Changing a minibinder against a jacalin-type lectin domain

A site made largely of β-strands poses a double chemical problem: a binder must satisfy exposed backbone hydrogen-bonding groups while fitting its side chains to a mixed polar and nonpolar surface. The target here is a jacalin-type lectin domain-containing protein from Gammaproteobacteria, possibly one domain of a larger chain, and the binder has 63 residues. All structures and all verdicts on binding are computed, not measured.

Target sequence: MTKTICKVLTPSLQISNAVKISKVRVHWYTTSNGFTHITGLQLKWSNNSTETDWSEMIGDGQPGRMPEGVTFASNINTFALDKGDFINEVICVYAPPGGGQDTALNGIKFTTKDGKNSGYYGREFSEGATNSTFSIAHPEGQLYGISGSYDGGSIRTVGFTGNFRTSDIKDD

Starting binder: MLIIDDDFNLFSVEVSEENYDDKDKLIIKVSLIDLNTGKLIEEKEYEIEKGKKKKIIIKPIKK

Predicted structure:
């Protein structure tokens, strides 16, 4: 019925130390029976003078097939980074493990070098809740891109592309 | 297409997952790949317990 699709989001700008993710857009939905799913991730990049258009989307931006009687509400949110700031941690909230549930990204949060954060889009981490949560932190580098796989309105896996810096950071 | 200079090292963290129905845990595999060479630098498996947050820190460590 559904087919897993993989995408890698890469900048359309020439890569340099000045190129950074400038915006993240997250599509997500809730259902009448209490589920929350991330259905789309998109990026913009900027350099010192130019910001790209929105990238292709990881995900369909739409819920998958719903059981009879289940309705949904859709949300779209944008997280914008300040000039010179960059994302160095991504927190992923996944659907509860076990019990026959499919693996799916339920929530996501971005934090930055300068201490800004998006808050959670979708499901929030809560200590003791049933979700499984991890973060990928890159204290000496920056997030450059996101990859992922999806089917049926659910993002299944994620990947993160970044860079390490071995010397002092400089603008172009 | 990515264009890379000498001061700029790209890597990819690839989170893949298996869902084990008996442990109330999400198992993820984190693979650090040098995108300049395509070589796997490091790979670790993590168990992510229900209701907990696991922080995975990426540092540029060569073996």
């Amino acid at each position: 019925m559904t087919k897993t699709i993989c995408k890698v989001l890469t900048p359309s700008l020439q890569i340099s130390n000045a190129v950074k993710i400038s915006k993240v857009r997250v599509h997500w939905y809730t259902t009448s029976n209490g589920f929350t799913h991330i259905t789309g991730l998109q990026l913009k990049w900027s350099n010192n003078s130019t910001e790209t258009d929105w990238s292709e989307m990881i995900g369909d931006g739409q819920p998958g097939r719903m059981p009879e009687g289940v309705t949904f509400a859709s949300n779209i949110n944008t997280f914008a980074l300040d000039k010179g700031d960059f994302i160095n941690e991504v927190i992923c909230v996944y659907a509860p493990p076990g019990g026959g549930q499919d693996t799916a990204l339920n929530g996501i949060k971005f934090t930055t070098k300068d201490g800004k954060n998006s808050g959670y889009y979708g499901r929030e981490f809560s200590e003791g809740a049933t979700n499984s949560t991890f973060s990928i932190a890159h204290p000496e580098g920056q997030l450059y891109g996101i990859s992922g796989s999806y089917d049926g309105g659910s993002i299944r896996t994620v990947g993160f592309t970044g860079n390490f810096r071995t010397s002092d950071i400089k603008d172009d | 297409m990515l264009i890379i200079d000498d001061d700029f090292n790209l890597f990819s963290v690839e989170v893949s997952e298996e869902n084990y129905d008996d442990k109330d845990k999400l198992i993820i595999k984190v693979s650090l790949i040098d995108l300049n060479t395509g070589k796997l630098i490091e790979e670790k498996e993590y168990e992510i317990e229900k209701g907990k947050k696991k922080k995975i820190i990426i540092k540029p460590i060569k073996k």

In the starting model, the binder's second strand pairs with target V158, F160 and G162, and its fifth with target T133, S135 and A137. Each variant is built on the working design, the best so far, and compared with it.

With I48H+K55P in place, predicted binding falls sharply, and no reliable pose emerges. Binder I48 had packed against target S132 and T133. Binder K55 only grazed the target, but both its neighbors make strand-pairing hydrogen bonds. Proline may distort that strand, or histidine may fit poorly. The pair is dropped.

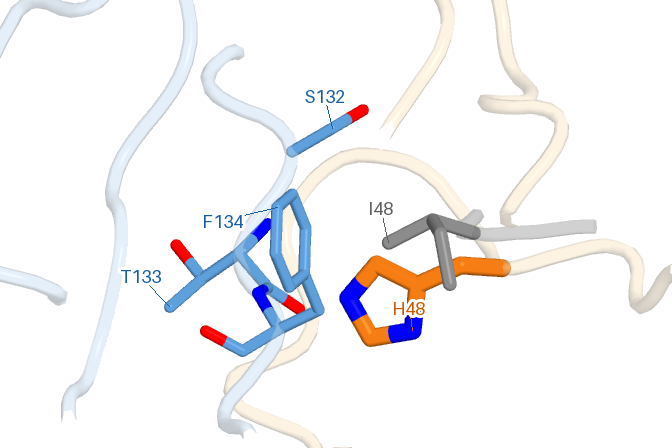
I48H laid onto the earlier pose near target S132, T133 and F134, with the old side chain gray, the new one orange and target residues blue. Throughout, dashed lines are the polar contacts of just the one model drawn; the text goes by what most predictions agree on, which may be fewer bonds.

The short version for F8I+K59R: better predicted binding. Binder F8 lay against target I15, N17, Y144 and N163, whereas isoleucine just brushes N163 and F164. R59, unlike the lysine, engages the target's tail, pairing backbones with D168 and resting on K170. Binder E49 also gains a backbone hydrogen bond to target S132. These additions may outweigh the lost packing, though neither change is isolated. This becomes the working design.

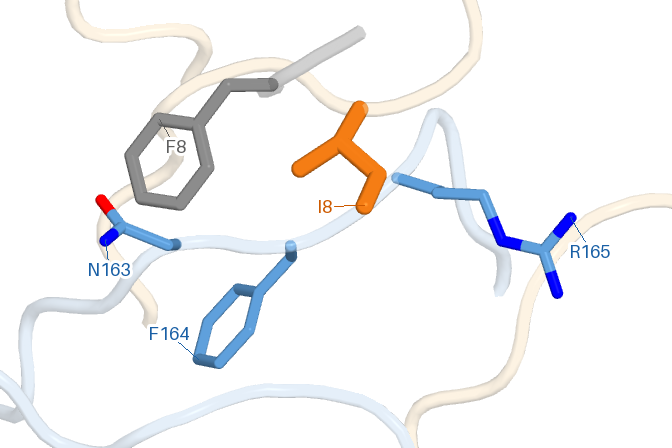
F8I near target N163, F164 and R165, with the old binder laid onto the new pose.

Against the working design, Y46F+K55R roughly ties on predicted affinity. Without its hydroxyl, the binder's ring at 46 still lies on target I169 and D171. R55 adds salt bridges to target E89 and D172, perhaps earning little because exposed charges are already well served by water. Neither change is kept.

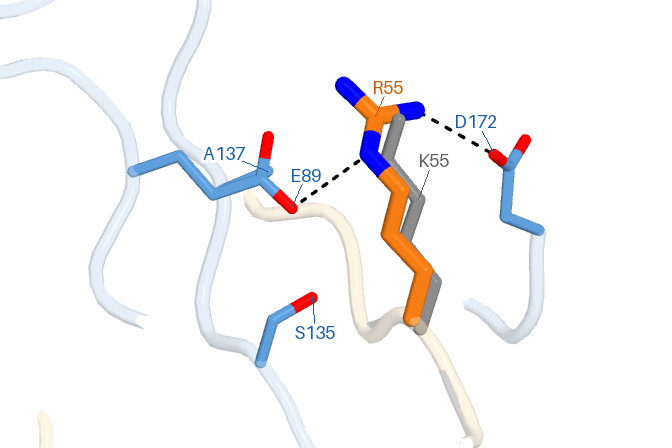
K55R with target E89, S135, A137 and D172.

With M1N+L32K in place, modelled binding drops steeply, leaving no trustworthy pose. Binder M1 had rested on target A18, and L32 on target S167 and I169. Both changes make nonpolar side chains polar, which could harm those contacts or the binder's own fold. The working design stands.

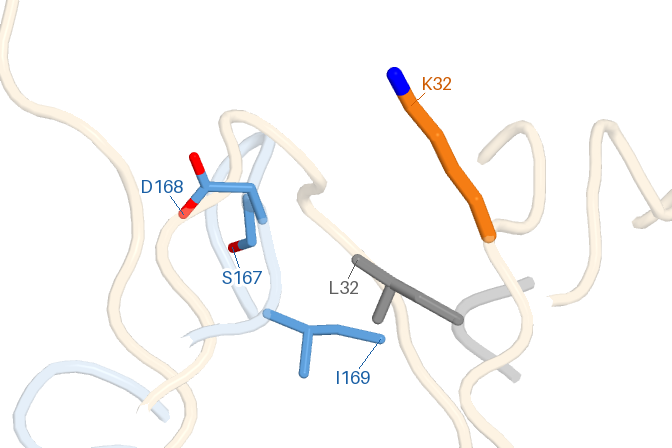
L32K laid onto the earlier pose beside target S167, D168 and I169.

For E18V+Y20F, the prediction is better binding. These second-strand binder positions had hardly met the target. Now V18 packs against target Y94, and F20 against Y94, A95, P96, P97 and T103, although binder E17 and K50 each lose a contact. Shedding a charge and a hydroxyl plausibly lets the strand settle onto this patch of tyrosine and proline rings. Both changes carry forward.

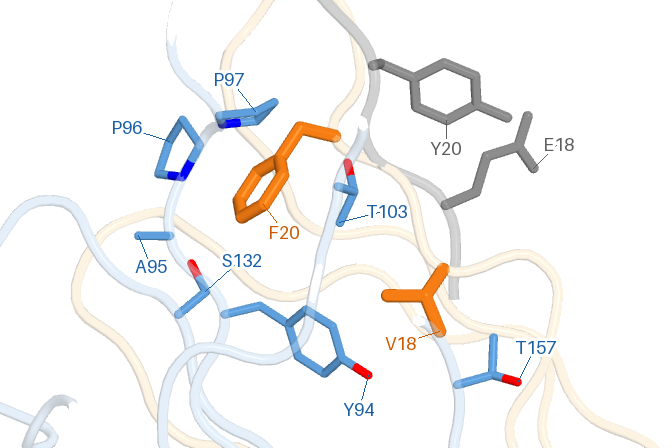
Y20F+E18V near target Y94, P96, P97 and T103, with the old binder laid onto the new pose.

The N9K+F11L+L26W variant loses heavily on predicted affinity. Binder K9 trades contacts with target N163 and R165 for a hydrogen bond to T166, while L11 retains the phenylalanine's main contacts. W26 leaves target F134 and reaches P96 and T103, and binder F20 loses target Y94. Tryptophan may be crowding that patch, but the blame cannot be assigned. All three are discarded.

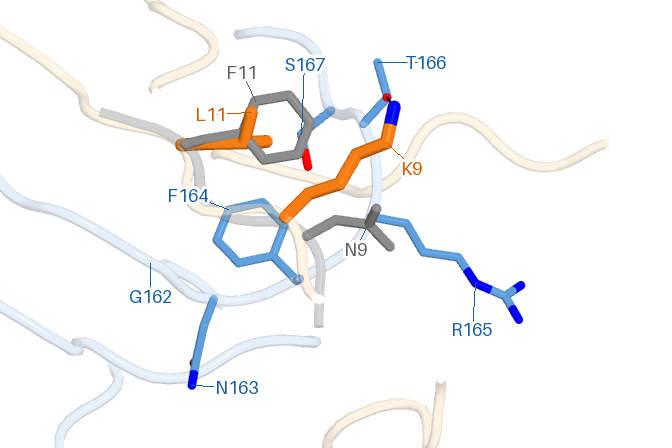
F11L+N9K beside target residues G162 through S167.

With V15P+V18A+E42Q in place, predicted binding falls. Binder V15 packed on target F134 and I136 and paired backbones with V158. Proline, which has no amide hydrogen, loses that pairing and both side-chain contacts, a likely cause. Binder A18 still touches target Y94, and Q42 replaces a like-charge clash with target D168 by a hydrogen bond. None is retained.

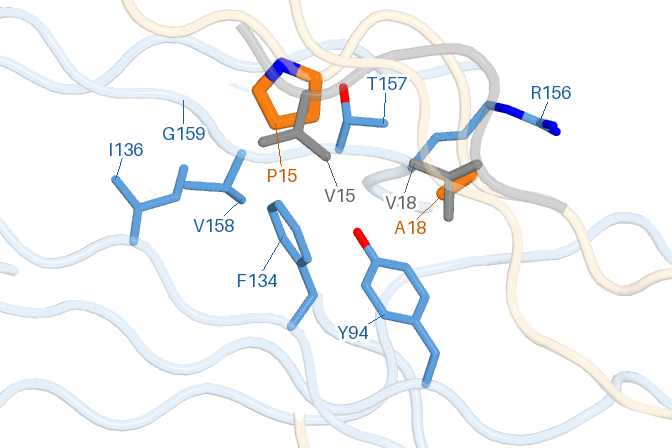
V15P+V18A with target Y94, F134, I136 and R156 through G159.

The short version for N9R+K50R+K53L: predicted binding improves. Binder R9 loses the asparagine's hydrogen bonds to target N163 and F164, and R50 rests on target T130 as lysine did. L53 keeps target F125 and T133 but loses I91. Leucine may suit that aromatic neighbor better than a charged side chain, yet the contacts do not explain the gain. All three enter the working design.

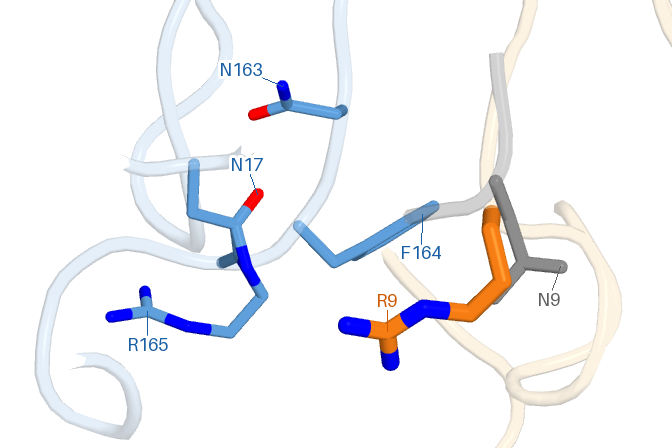
N9R with target N17, N163, F164 and R165.

Against the working design, E49Q+K54R comes out level in computed affinity. Binder position 49 keeps its hydrogen bond to target S132, and 54 its bonds to T133 and S135. These run through the binder's backbone, which probably explains the indifference. The changes are set aside.

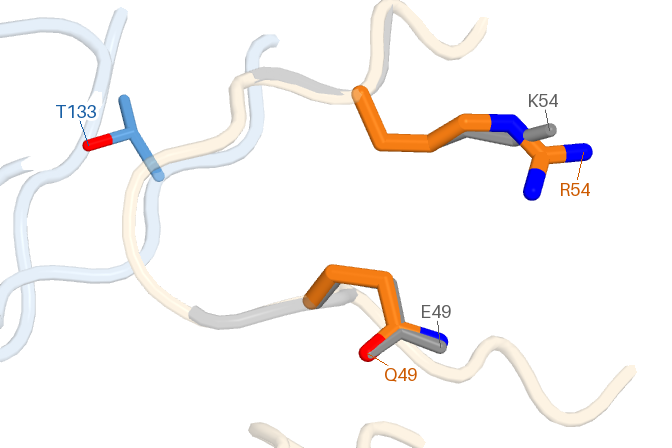
K54R+E49Q, with target T133 drawn.

With I58H+R59M+K62E in place, binding is expected to weaken. Binder H58 preserves the pairing with target A137, M59 packs on target P139, and position 62 makes no lasting contact either way. Nearby, binder F11 loses its packing against target H138, G162 and N163, so histidine may disturb its seating. The working design is unchanged.

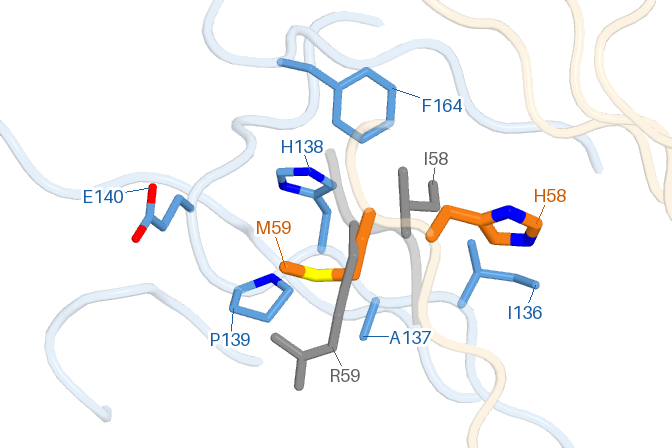
I58H+R59M beside target I136 through E140 and F164.

For F20Q+R59L, the prediction is weaker binding. Binder Q20 retains only target T103, giving up Y94 through P97, while position 59 remains marginal. Binder E49 and K52 also lose polar contacts, including K52's salt bridge to target E127. A flexible amide is probably a poor substitute for the nonpolar ring. The pair is dropped.

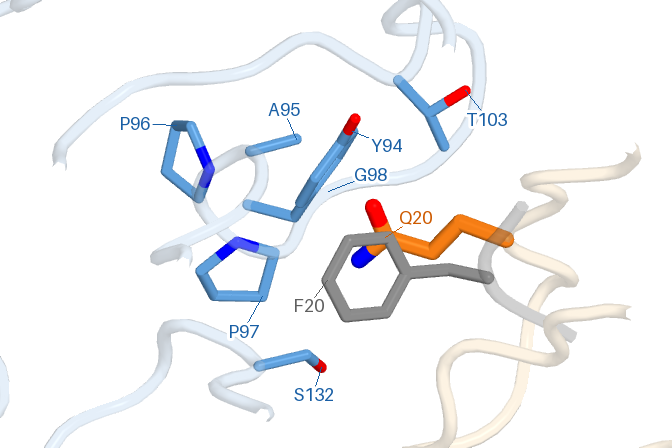
F20Q with target Y94 through G98, T103 and S132.

The F20H+L35Y+E49R variant loses on modelled affinity. Binder H20 holds target P97 and T103 but not Y94, A95 or P96. Y35 gains packing on target T161, and R49 loses the hydrogen bond to target S132. As with glutamine, a more polar residue at 20 covers less of the patch, which may account for the loss. Nothing carries forward.

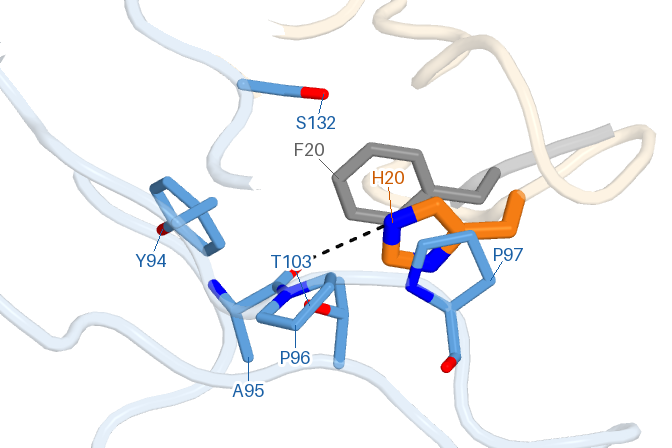
F20H with target Y94 through P97, T103 and S132.

With S16T+R59V in place, predicted binding stays level. Binder position 16 skims target T157 either way. R59 by now only grazes target P139 and E140, and valine makes no persistent contact, so arginine seems dispensable here. The working design stands.

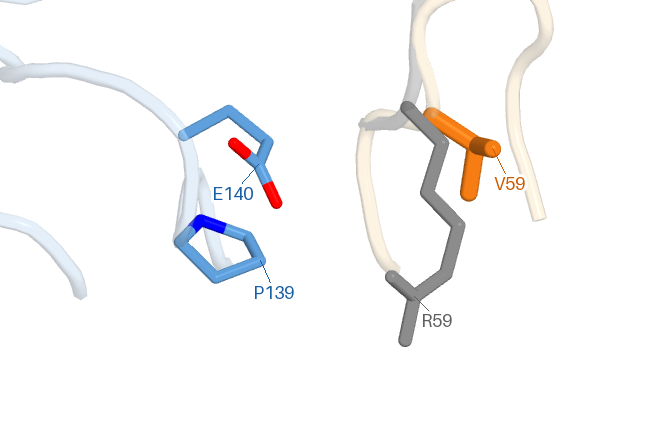
R59V near target P139 and E140.

The short version for N19R+R50P: little or no change in predicted binding. Binder position 19 still only brushes target T103, and P50 rests on target T130 as arginine did. Position 50 lies in a loop, where proline may be accommodated without breaking strand pairing. Neither is adopted.

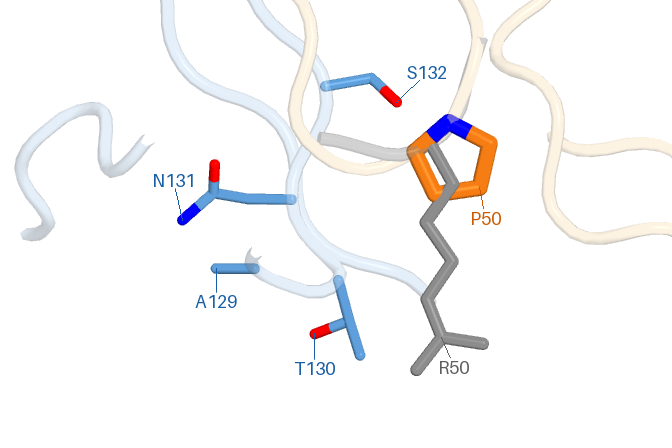
R50P beside target A129, T130, N131 and S132.

Against the working design, S12A+L26A loses on predicted affinity. Binder position 12 is peripheral with either residue. L26 packed against target Y94 and S132, whereas alanine scarcely reaches S132, and binder E49 loses its hydrogen bond there. With the tryptophan variant, this suggests that 26 prefers a medium-sized side chain. Both changes are discarded.

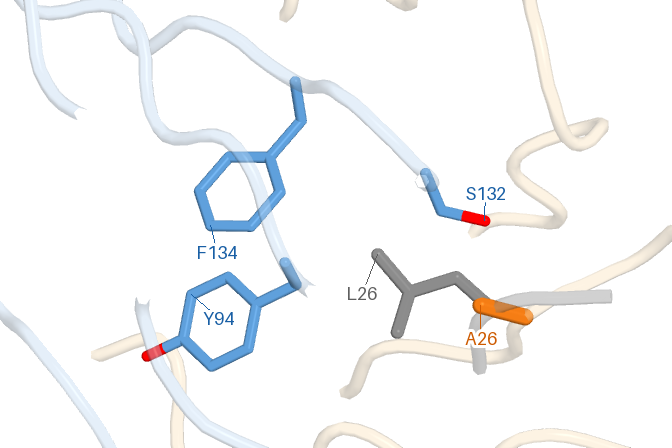
L26A with target Y94, S132 and F134.

With V15K+D24K+I48L in place, computed binding falls a long way and the pose shifts. Binder K15 keeps its pairing with target V158 but leaves F134 and I136 for Y94, T157 and R156. Binder K24 swaps packing on target P96 for a salt bridge to D102, and L48 adds target F134. Binder L10, E14 and V18 lose contacts. Like proline, lysine at 15 abandons the hydrophobic contacts, plausibly the main cost. The variant is not kept.

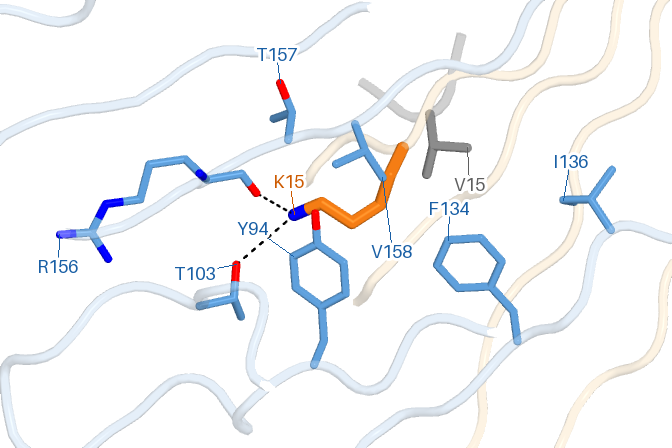
V15K with target Y94, T103, F134, I136 and R156 through V158.

The best design overall carries F8I+N9R+E18V+Y20F+K50R+K53L+K59R. It is predicted to bind far better than the start, with a confidently modelled interface.

Final binder: MLIIDDDIRLFSVEVSEVNFDDKDKLIIKVSLIDLNTGKLIEEKEYEIERGKLKKIIIRPIKK

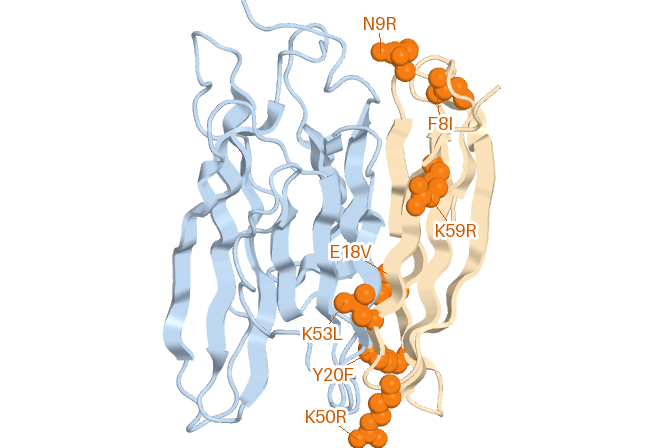
The final complex, target pale blue and binder pale orange, with side chains that differ from the start as orange spheres.

The predictions favor a binder that pairs with both target strands: binder positions 11, 13 and 15 along target G162, F160 and V158, and 52, 54, 56 and 58 along target T133, S135 and A137. They favor nonpolar side chains around these, with valine at 15 against target F134 and I136, and valine at 18, phenylalanine at 20 and leucine at 26 around target Y94 and its neighboring prolines. The best model also has F11 by target H138 and F164, I48 on target S132, and L53 on target F125. Binder positions 16, 19, 50, 54 and 59 appear tolerant.

The things to avoid, by these predictions, are proline within the pairing strands, polar or charged residues on the hydrophobic contacts, large size changes at binder position 26, and reliance on added salt bridges. Because the changes always came in groups, each single-position preference remains an inference.